# Interface substitutions in a minibinder against a helix-hairpin-helix protein

The starting design was a 70-residue, three-helix minibinder set against a largely helical surface of its target, a helix-hairpin-helix DNA-binding motif class 1 domain-containing protein from the TACK group. All structures and binding changes were computed, not measured in the laboratory.

Target sequence: MSEVKTSLLLYDWINEVPENDIVLRYDVGPGDIYALTQVAEWICHAASEIAKVVGFTAHAQRLSALVPRIKWGAKEELLELLQLEGVGRVRARTLYQRGYKGLKDVAEAKLADLIKLPKIGPRVAQKIIDQAQKLLKQSSGAGGI

Starting binder: RRRRRDRRDRRRDRRRRRIIRAIFRLIARLIPGLDEEPIAKLASIFVRAYNDGDDGDEAAIIRILRRLVS

The two are predicted to dock like this:
């Protein structure tokens, strides 16, 4: 696969193009996407560190911001939700579209409302509420350390 | 055996260089208005690091960083 096709694949990935569409569009398997994004994540992180050392501060900041987007295949607005175990890019987008835009929104959510969402059952819903509350406690406590 | 090892090494090296260039092409598309010369320089540094450090990619990157600051 050419460098142009690889760049377009990664662009689609970080902009939340569904995995099945990427598979069809680029004639790759899901395992190929995983292998590519793992290597791309590492290279992007290393590039950000090199940019810092050579004084390309603006480039370093932009590279650093791309790293989690490559890891998760998501836009920046989903990254807070992606901290939740069991929440991948699809569940995160579902939550965001329904008004649960961050950990606080999930922590304050009613279980009955979350279980109405696609592919979010009672077990997942309770788990992510509990996790969001735990993560928020950890963040508010970090100010004292 | 050596011939098989050399072919596998060349394929791995080509794949790595392709991914490096693809990442920097992605960056150029996403960050309009930043100077492209630093992007090209970073890509060059990475390609050189991968060519020089077959067995230790991280160590090769560190060596390149050391040379740039000296």
């Amino acid at each position: 696969m050419s460098e142009v096709k690889t760049s377009l694949l990664l662009y689609d990935w970080i902009n939340e193009v569904p995995e099945n569409d990427i598979v069809l569009r680029y004639d790759v398997g899901p395992g190929d996407i995983y292998a590519l994004t793992q290597v791309a994540e590492w290279i992007c992180h290393a590039a950000s560190e090199i940019a810092k050392v050579v004084g390309f501060t603006a480039h370093a900041q932009r590279l650093s911001a791309l790293v989690p987007r490559i890891k998760w295949g998501a836009k920046e607005e989903l990254l807070e939700l992606l901290q939740l175990e069991g929440v991948g890019r699809v569940r995160a987008r579902t939550l965001y579209q329904r008004g649960y835009k961050g950990l606080k929104d999930v922590a304050e959510a009613k279980l009955a409302d979350l279980i109405k969402l696609p592919k979010i059952g009672p077990r997942v819903a309770q788990k992510i509420i509990d996790q969001a509350q735990k993560l928020l406690k950890q963040s508010s406590g970090a100010g004292g350390i | 055996r050596r011939r098989r090892r050399d072919r596998r090494d060349r394929r791995r090296d080509r794949r790595r260089r392709r991914i490096i260039r693809a990442i920097f092409r992605l960056i150029a598309r996403l960050i309009p208005g930043l100077d492209e010369e630093p992007i090209a320089k970073l890509a060059s540094i990475f390609v050189r690091a991968y060519n020089d450090g077959d067995d230790g990619d991280e160590a090769a990157i560190i060596r390149i960083l050391r040379r740039l600051v000296s």

Binder helix 1 laid I19, I23, L26 and L30 across a hydrophobic surface that included target V39, I43, L10 and Y11, while its R21 and R25 formed salt bridges with target E3. The following loop met target H59 and R62, helix 2 covered target I50 and F56, and helix 3 reached target W42 and V53. Every substitution was made in the binder, and each mutant was compared with the template, the best design up to that point.

## A22→V/F24→Y/E58→F

The A22→V/F24→Y/E58→F mutant was predicted to grip the target far less tightly. A22 had nestled against target E3, T6 and S7, F24 against A47, and E58 against W42. The mutant could not be placed reliably, so crowding by the larger side chains was only a possible explanation.

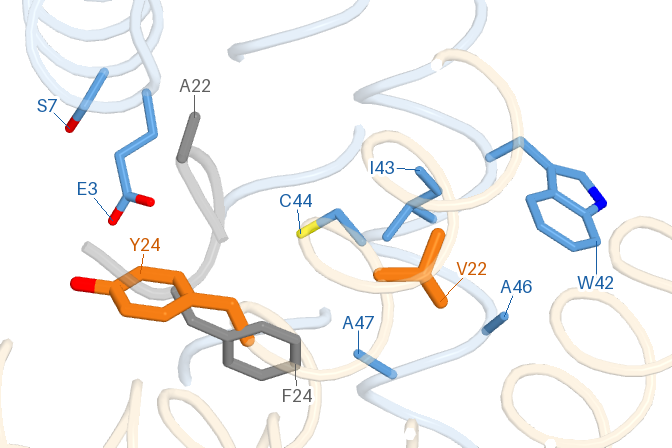
A22→V and F24→Y laid onto the template pose near target E3, S7 and A47, with old side chains gray, new ones orange and target residues blue. Throughout, dashed lines are the polar contacts of just the one model drawn; the discussion ignores those that don't recur across predictions.

## R16→M/P38→E/E58→Q

For R16→M/P38→E/E58→Q, predicted binding went up, and this mutant became the template. M16 packed against target V39, where arginine had made no steady contact, plausibly extending the hydrophobic interface. E38 gave up proline's packing on target F56 and only grazed H59, while Q58 stayed against target W42.

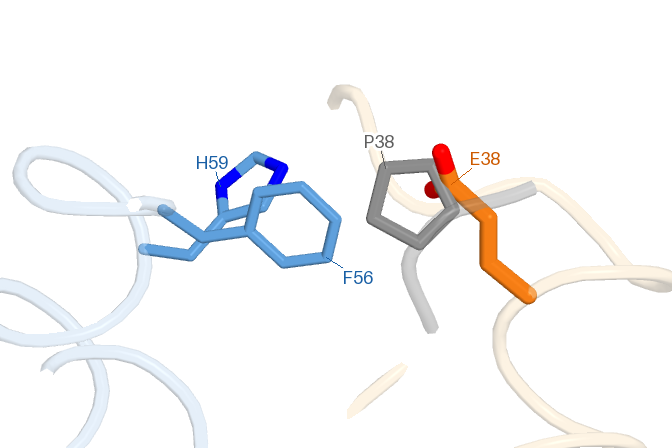
P38→E beside target F56 and H59.

## L30→F/I61→V/L65→D

Between the template and L30→F/I61→V/L65→D, the better predicted binder was the template, by far. F30 kept target L66 but lost Y11 and I14, V61 lost target W42, and D65 lost target I50. A charged aspartate is a poor partner for isoleucine, although any of these losses could have contributed.

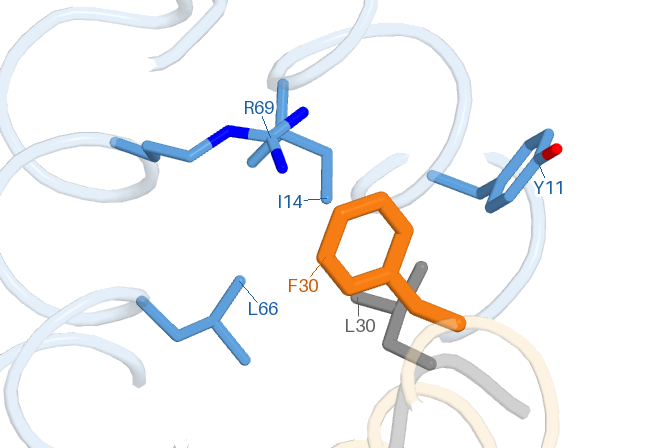
L30→F among target Y11, I14, L66 and R69.

## R18→Q/F24→M/P32→E

Computed affinity after R18→Q/F24→M/P32→E turned out much lower. In the template, R18 had only brushed target M1 and E3, F24 had rested on target I43 and A47, and the P32 backbone had hydrogen-bonded to target R62. Losing the aromatic ring or the loop's rigid proline may have mattered, but no dependable complex emerged to show this.

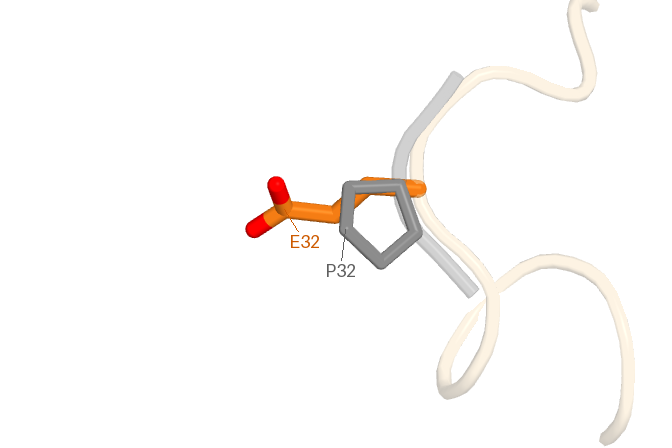
P32→E, with no target residue near enough to be drawn.

## I20→M/R21→K/R25→Q

Introducing I20→M/R21→K/R25→Q brought a steep decline in modelled binding. I20 had lightly touched target I43, and both arginines had paired with target E3. Lysine keeps the positive charge whereas glutamine removes it, which may have weakened that pairing, though the mutant's placement was too uncertain to tell.

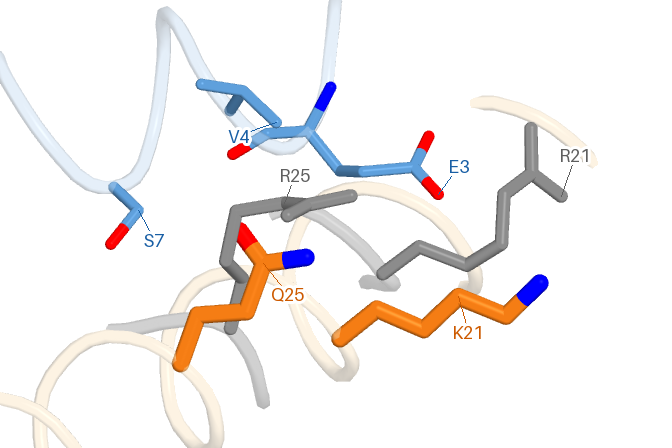
R25→Q and R21→K near target E3, V4 and S7.

## L30→Q/G33→V

The L30→Q/G33→V form was expected to hold the target much more loosely, and it had no convincing bound arrangement. L30 had packed among target Y11, I14 and L66, a patch probably ill suited to a polar amide. Valine may also have strained the loop where G33 had skimmed target H59.

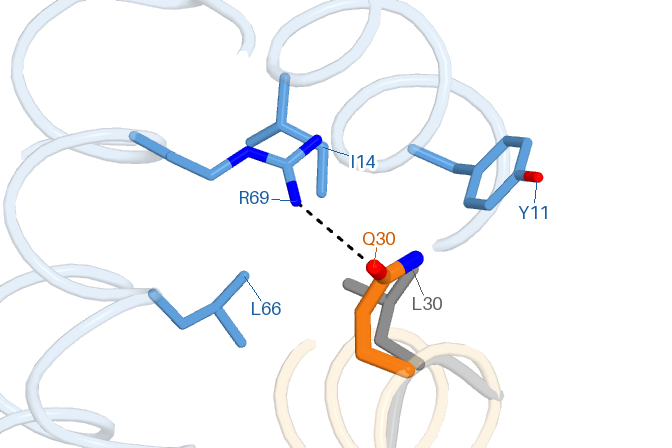
L30→Q among target Y11, I14, L66 and R69.

## R25→L/L26→F

With R25→L/L26→F, predicted binding was about flat, and the template was retained. L25 lost the salt bridge to target E3 but still lay on V4 and S7. F26 kept target L10 and Y11 and reached I14 and I70, though its backbone hydrogen bond to S7 disappeared. Broader hydrophobic packing may have offset the lost polar contacts.

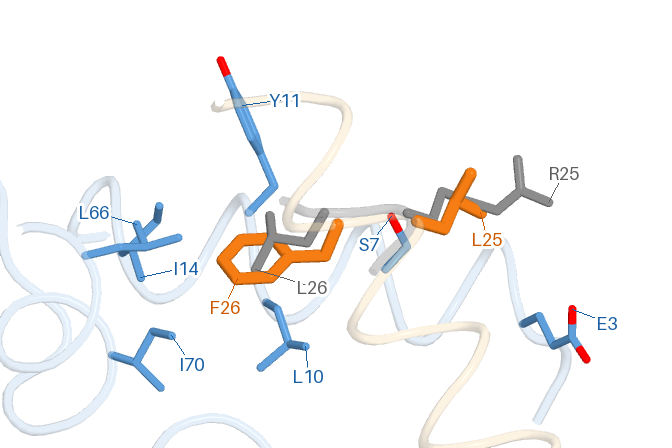
L26→F and R25→L with target E3, S7, L10, Y11, I14 and I70.

## I20→L/A22→V

Against I20→L/A22→V, the template was much the stronger binder in the prediction. The mutant lacked a trustworthy pose. I20 had been marginal at target I43, whereas A22 had sat close against target E3, T6 and S7. This second setback involving V22 suggested little room for a branched side chain there, without isolating it.

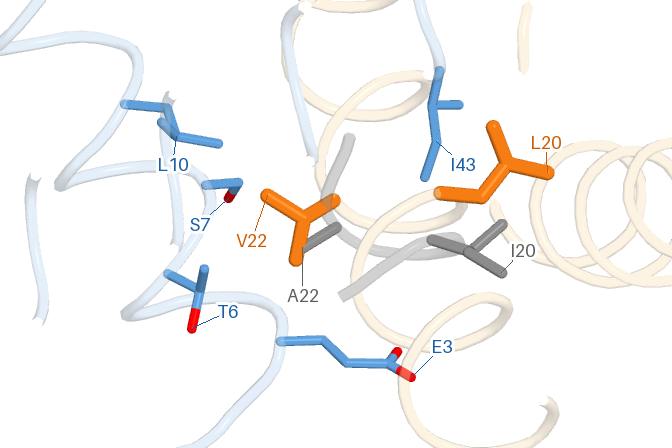
A22→V and I20→L near target E3, T6, S7, L10 and I43.

## I23→V/I31→L/L34→I

Modelled affinity following I23→V/I31→L/L34→I came out higher, and all three were carried forward. The smaller V23 kept target A40 and I43 while releasing V39. L31 still met target R62 and L63, and I34 still met H59. Elsewhere, binder F46 exchanged target A47 for W42, and binder R66 reached target V53, suggesting a subtle repacking.

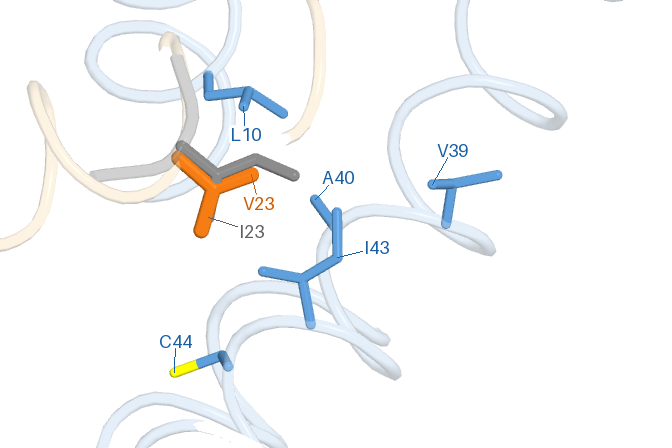
I23→V among target L10, V39, A40, I43 and C44.

## A49→G/D57→G/V69→L

When the binder received A49→G/D57→G/V69→L, predicted binding declined. L69 lost valine's contacts with target I50, V53 and V54, and binder R66 lost its salt bridge to target E49. Neither A49 nor D57 had steadily touched the target, so any effect of the glycines was presumably indirect, perhaps through a looser backbone.

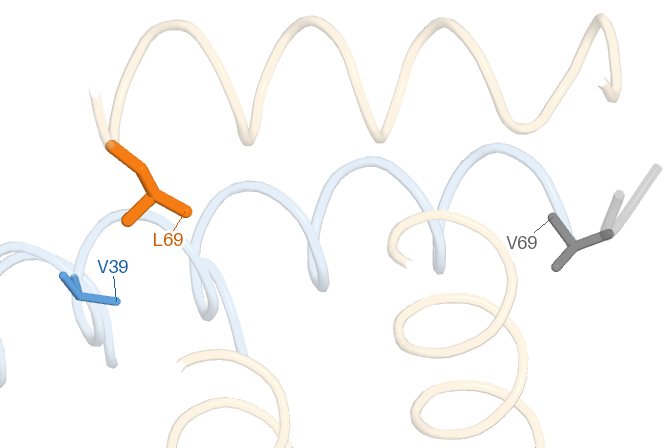
V69→L, with the old binder laid onto the new pose and target V39 drawn.

## I62→N/V69→L

The I62→N/V69→L mutant was computed to grip the target more tightly and became the template. N62 traded packing on target A46 for a hydrogen bond to W42, whose indole NH can donate to an amide oxygen. Binder E38 also gained a hydrogen bond to target H59, as it had in the preceding, weaker mutant. This time L69 lay on target I50 and V53, so its fit apparently depended on the accompanying substitutions.

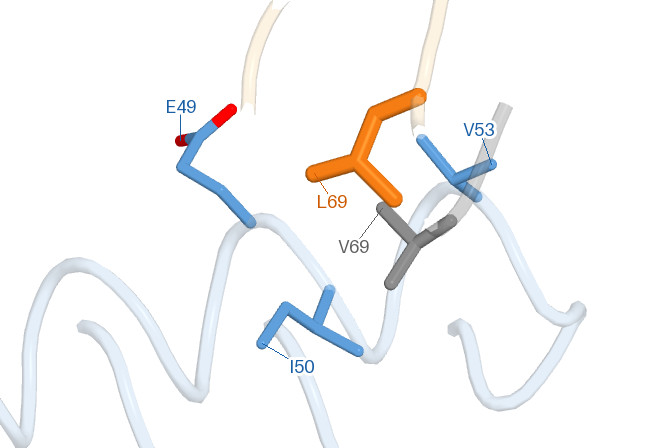
V69→L beside target E49, I50 and V53, with the old binder laid onto the new pose.

## A22→H/V23→F/L30→V

For A22→H/V23→F/L30→V, expected binding was sharply down, and no reliable complex was obtained. Bulky rings replaced the small side chains facing target T6 and S7 (A22) and target A40 and I43 (V23), probably crowding both sites. The shorter V30 may also have fallen short of target Y11, I14 and L66.

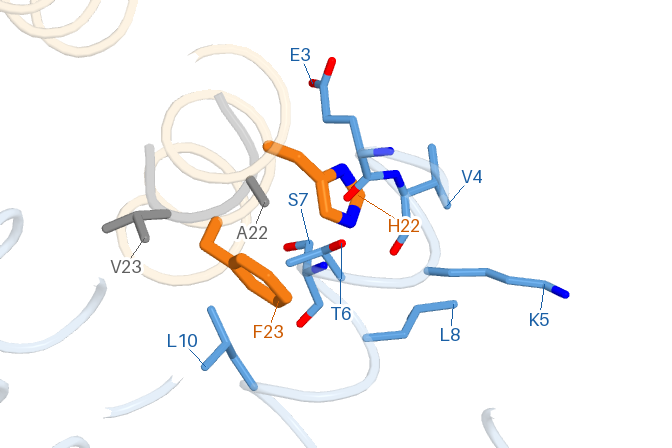
V23→F and A22→H laid onto the template pose near target E3, T6, S7 and L10.

## R25→Q/I61→L

Of the template and R25→Q/I61→L, the prediction strongly preferred the template. Q25 replaced the salt bridge to target E3 with a hydrogen bond and lost V4 and S7, while L61 remained on target W42. Because the tolerated L25 mutant had kept V4 and S7 without a charge, that packing may have mattered more than the salt bridge, though neither substitution at 25 was tested alone.

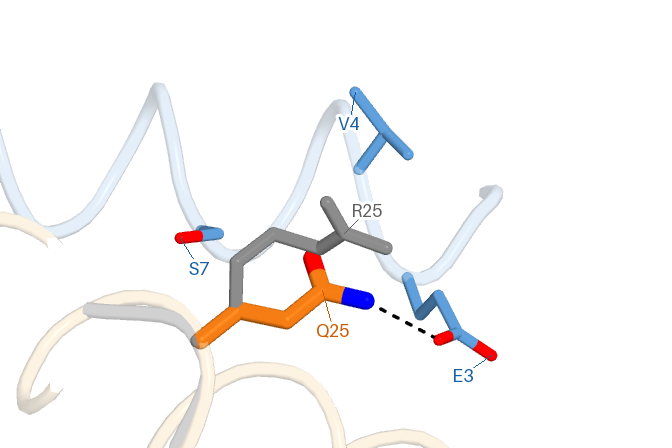
R25→Q beside target E3, V4 and S7.

## I61→V

Predicted affinity after I61→V alone was higher, and the substitution was kept. Both isoleucine and the shorter valine packed against target W42, so the contacts did not explain the gain. The result suggested that F30 or D65 had driven the earlier loss involving V61, albeit on a different template.

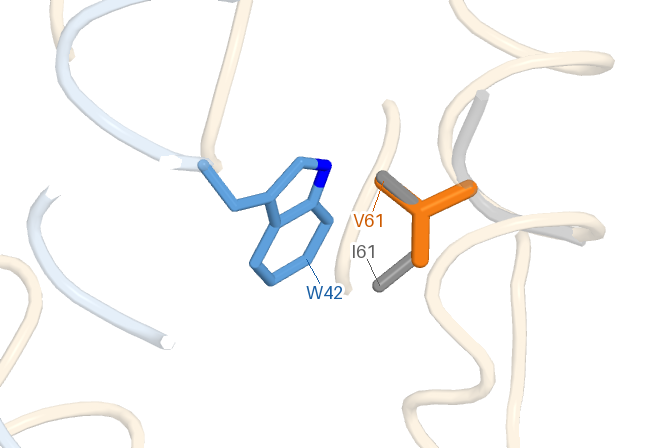
I61→V against target W42.

## D9→A/K41→E

Making D9→A/K41→E improved computed binding and supplied a new template. Position 9 had no steady target contact before or after, and E41 kept target F56 while losing V54. The contacts thus offered no clear reason, although alanine may have stabilized helix 1.

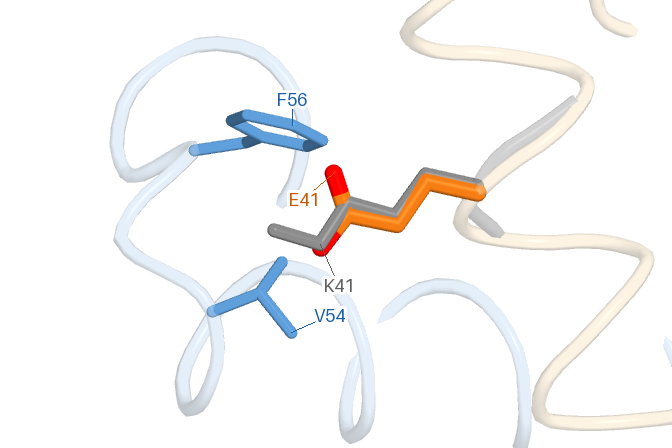
K41→E near target V54 and F56.

## R29→N/I34→V/Q58→G

The R29→N/I34→V/Q58→G form was predicted to hold the target far less firmly. N29 lost target Y11 and G58 scarcely reached target W42, while V34 stayed on H59. Binder L31 also parted from target H59 and L63. The shorter side chains plausibly left the two aromatic rings less well covered.

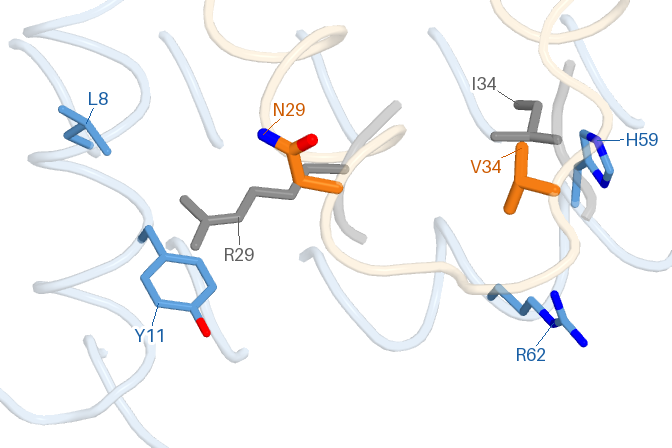
I34→V and R29→N with target L8, Y11, H59 and R62.

## The resulting design

The best design was the D9→A/K41→E mutant, which also inherited R16→M/P38→E/E58→Q, I23→V/I31→L/L34→I, I62→N/V69→L and I61→V. It had a confidently modelled interface and was predicted to bind far better than the starting design.

Final binder: RRRRRDRRARRRDRRMRRIIRAVFRLIARLLPGIDEEEIAELASIFVRAYNDGDDGDQAAVNRILRRLLS

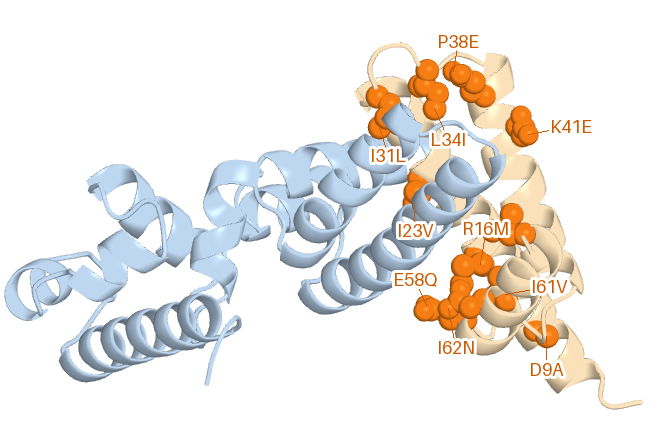
The whole final complex, with the target pale blue, the binder pale orange and side chains that differ from the start shown as orange spheres.

The predictions favored a hydrophobic face on binder helix 1: M16, I19, V23 and F24 along the target helix bearing V39 and I43, and leucine at 30 against target Y11, I14 and L66. Position 26 accepted leucine or, alongside L25, phenylalanine. Near target E3 and S7, they favored a small alanine at 22, arginine at 21, and a side chain at 25 able to cover target V4 and S7.

Beyond that helix, the favored design placed aliphatic L31 and I34 and a hydrogen-bonding E38 around target H59, with L42, L65 and L69 on target I50. Target W42 was best served by nonpolar F46 and V61 together with the amides Q58 and N62. The predictions disfavored added bulk at 22 and 23, polar residues at 30 and 65, shortening at 29 and 58, and new glycines, although each of these cautions rested on mutants carrying several substitutions.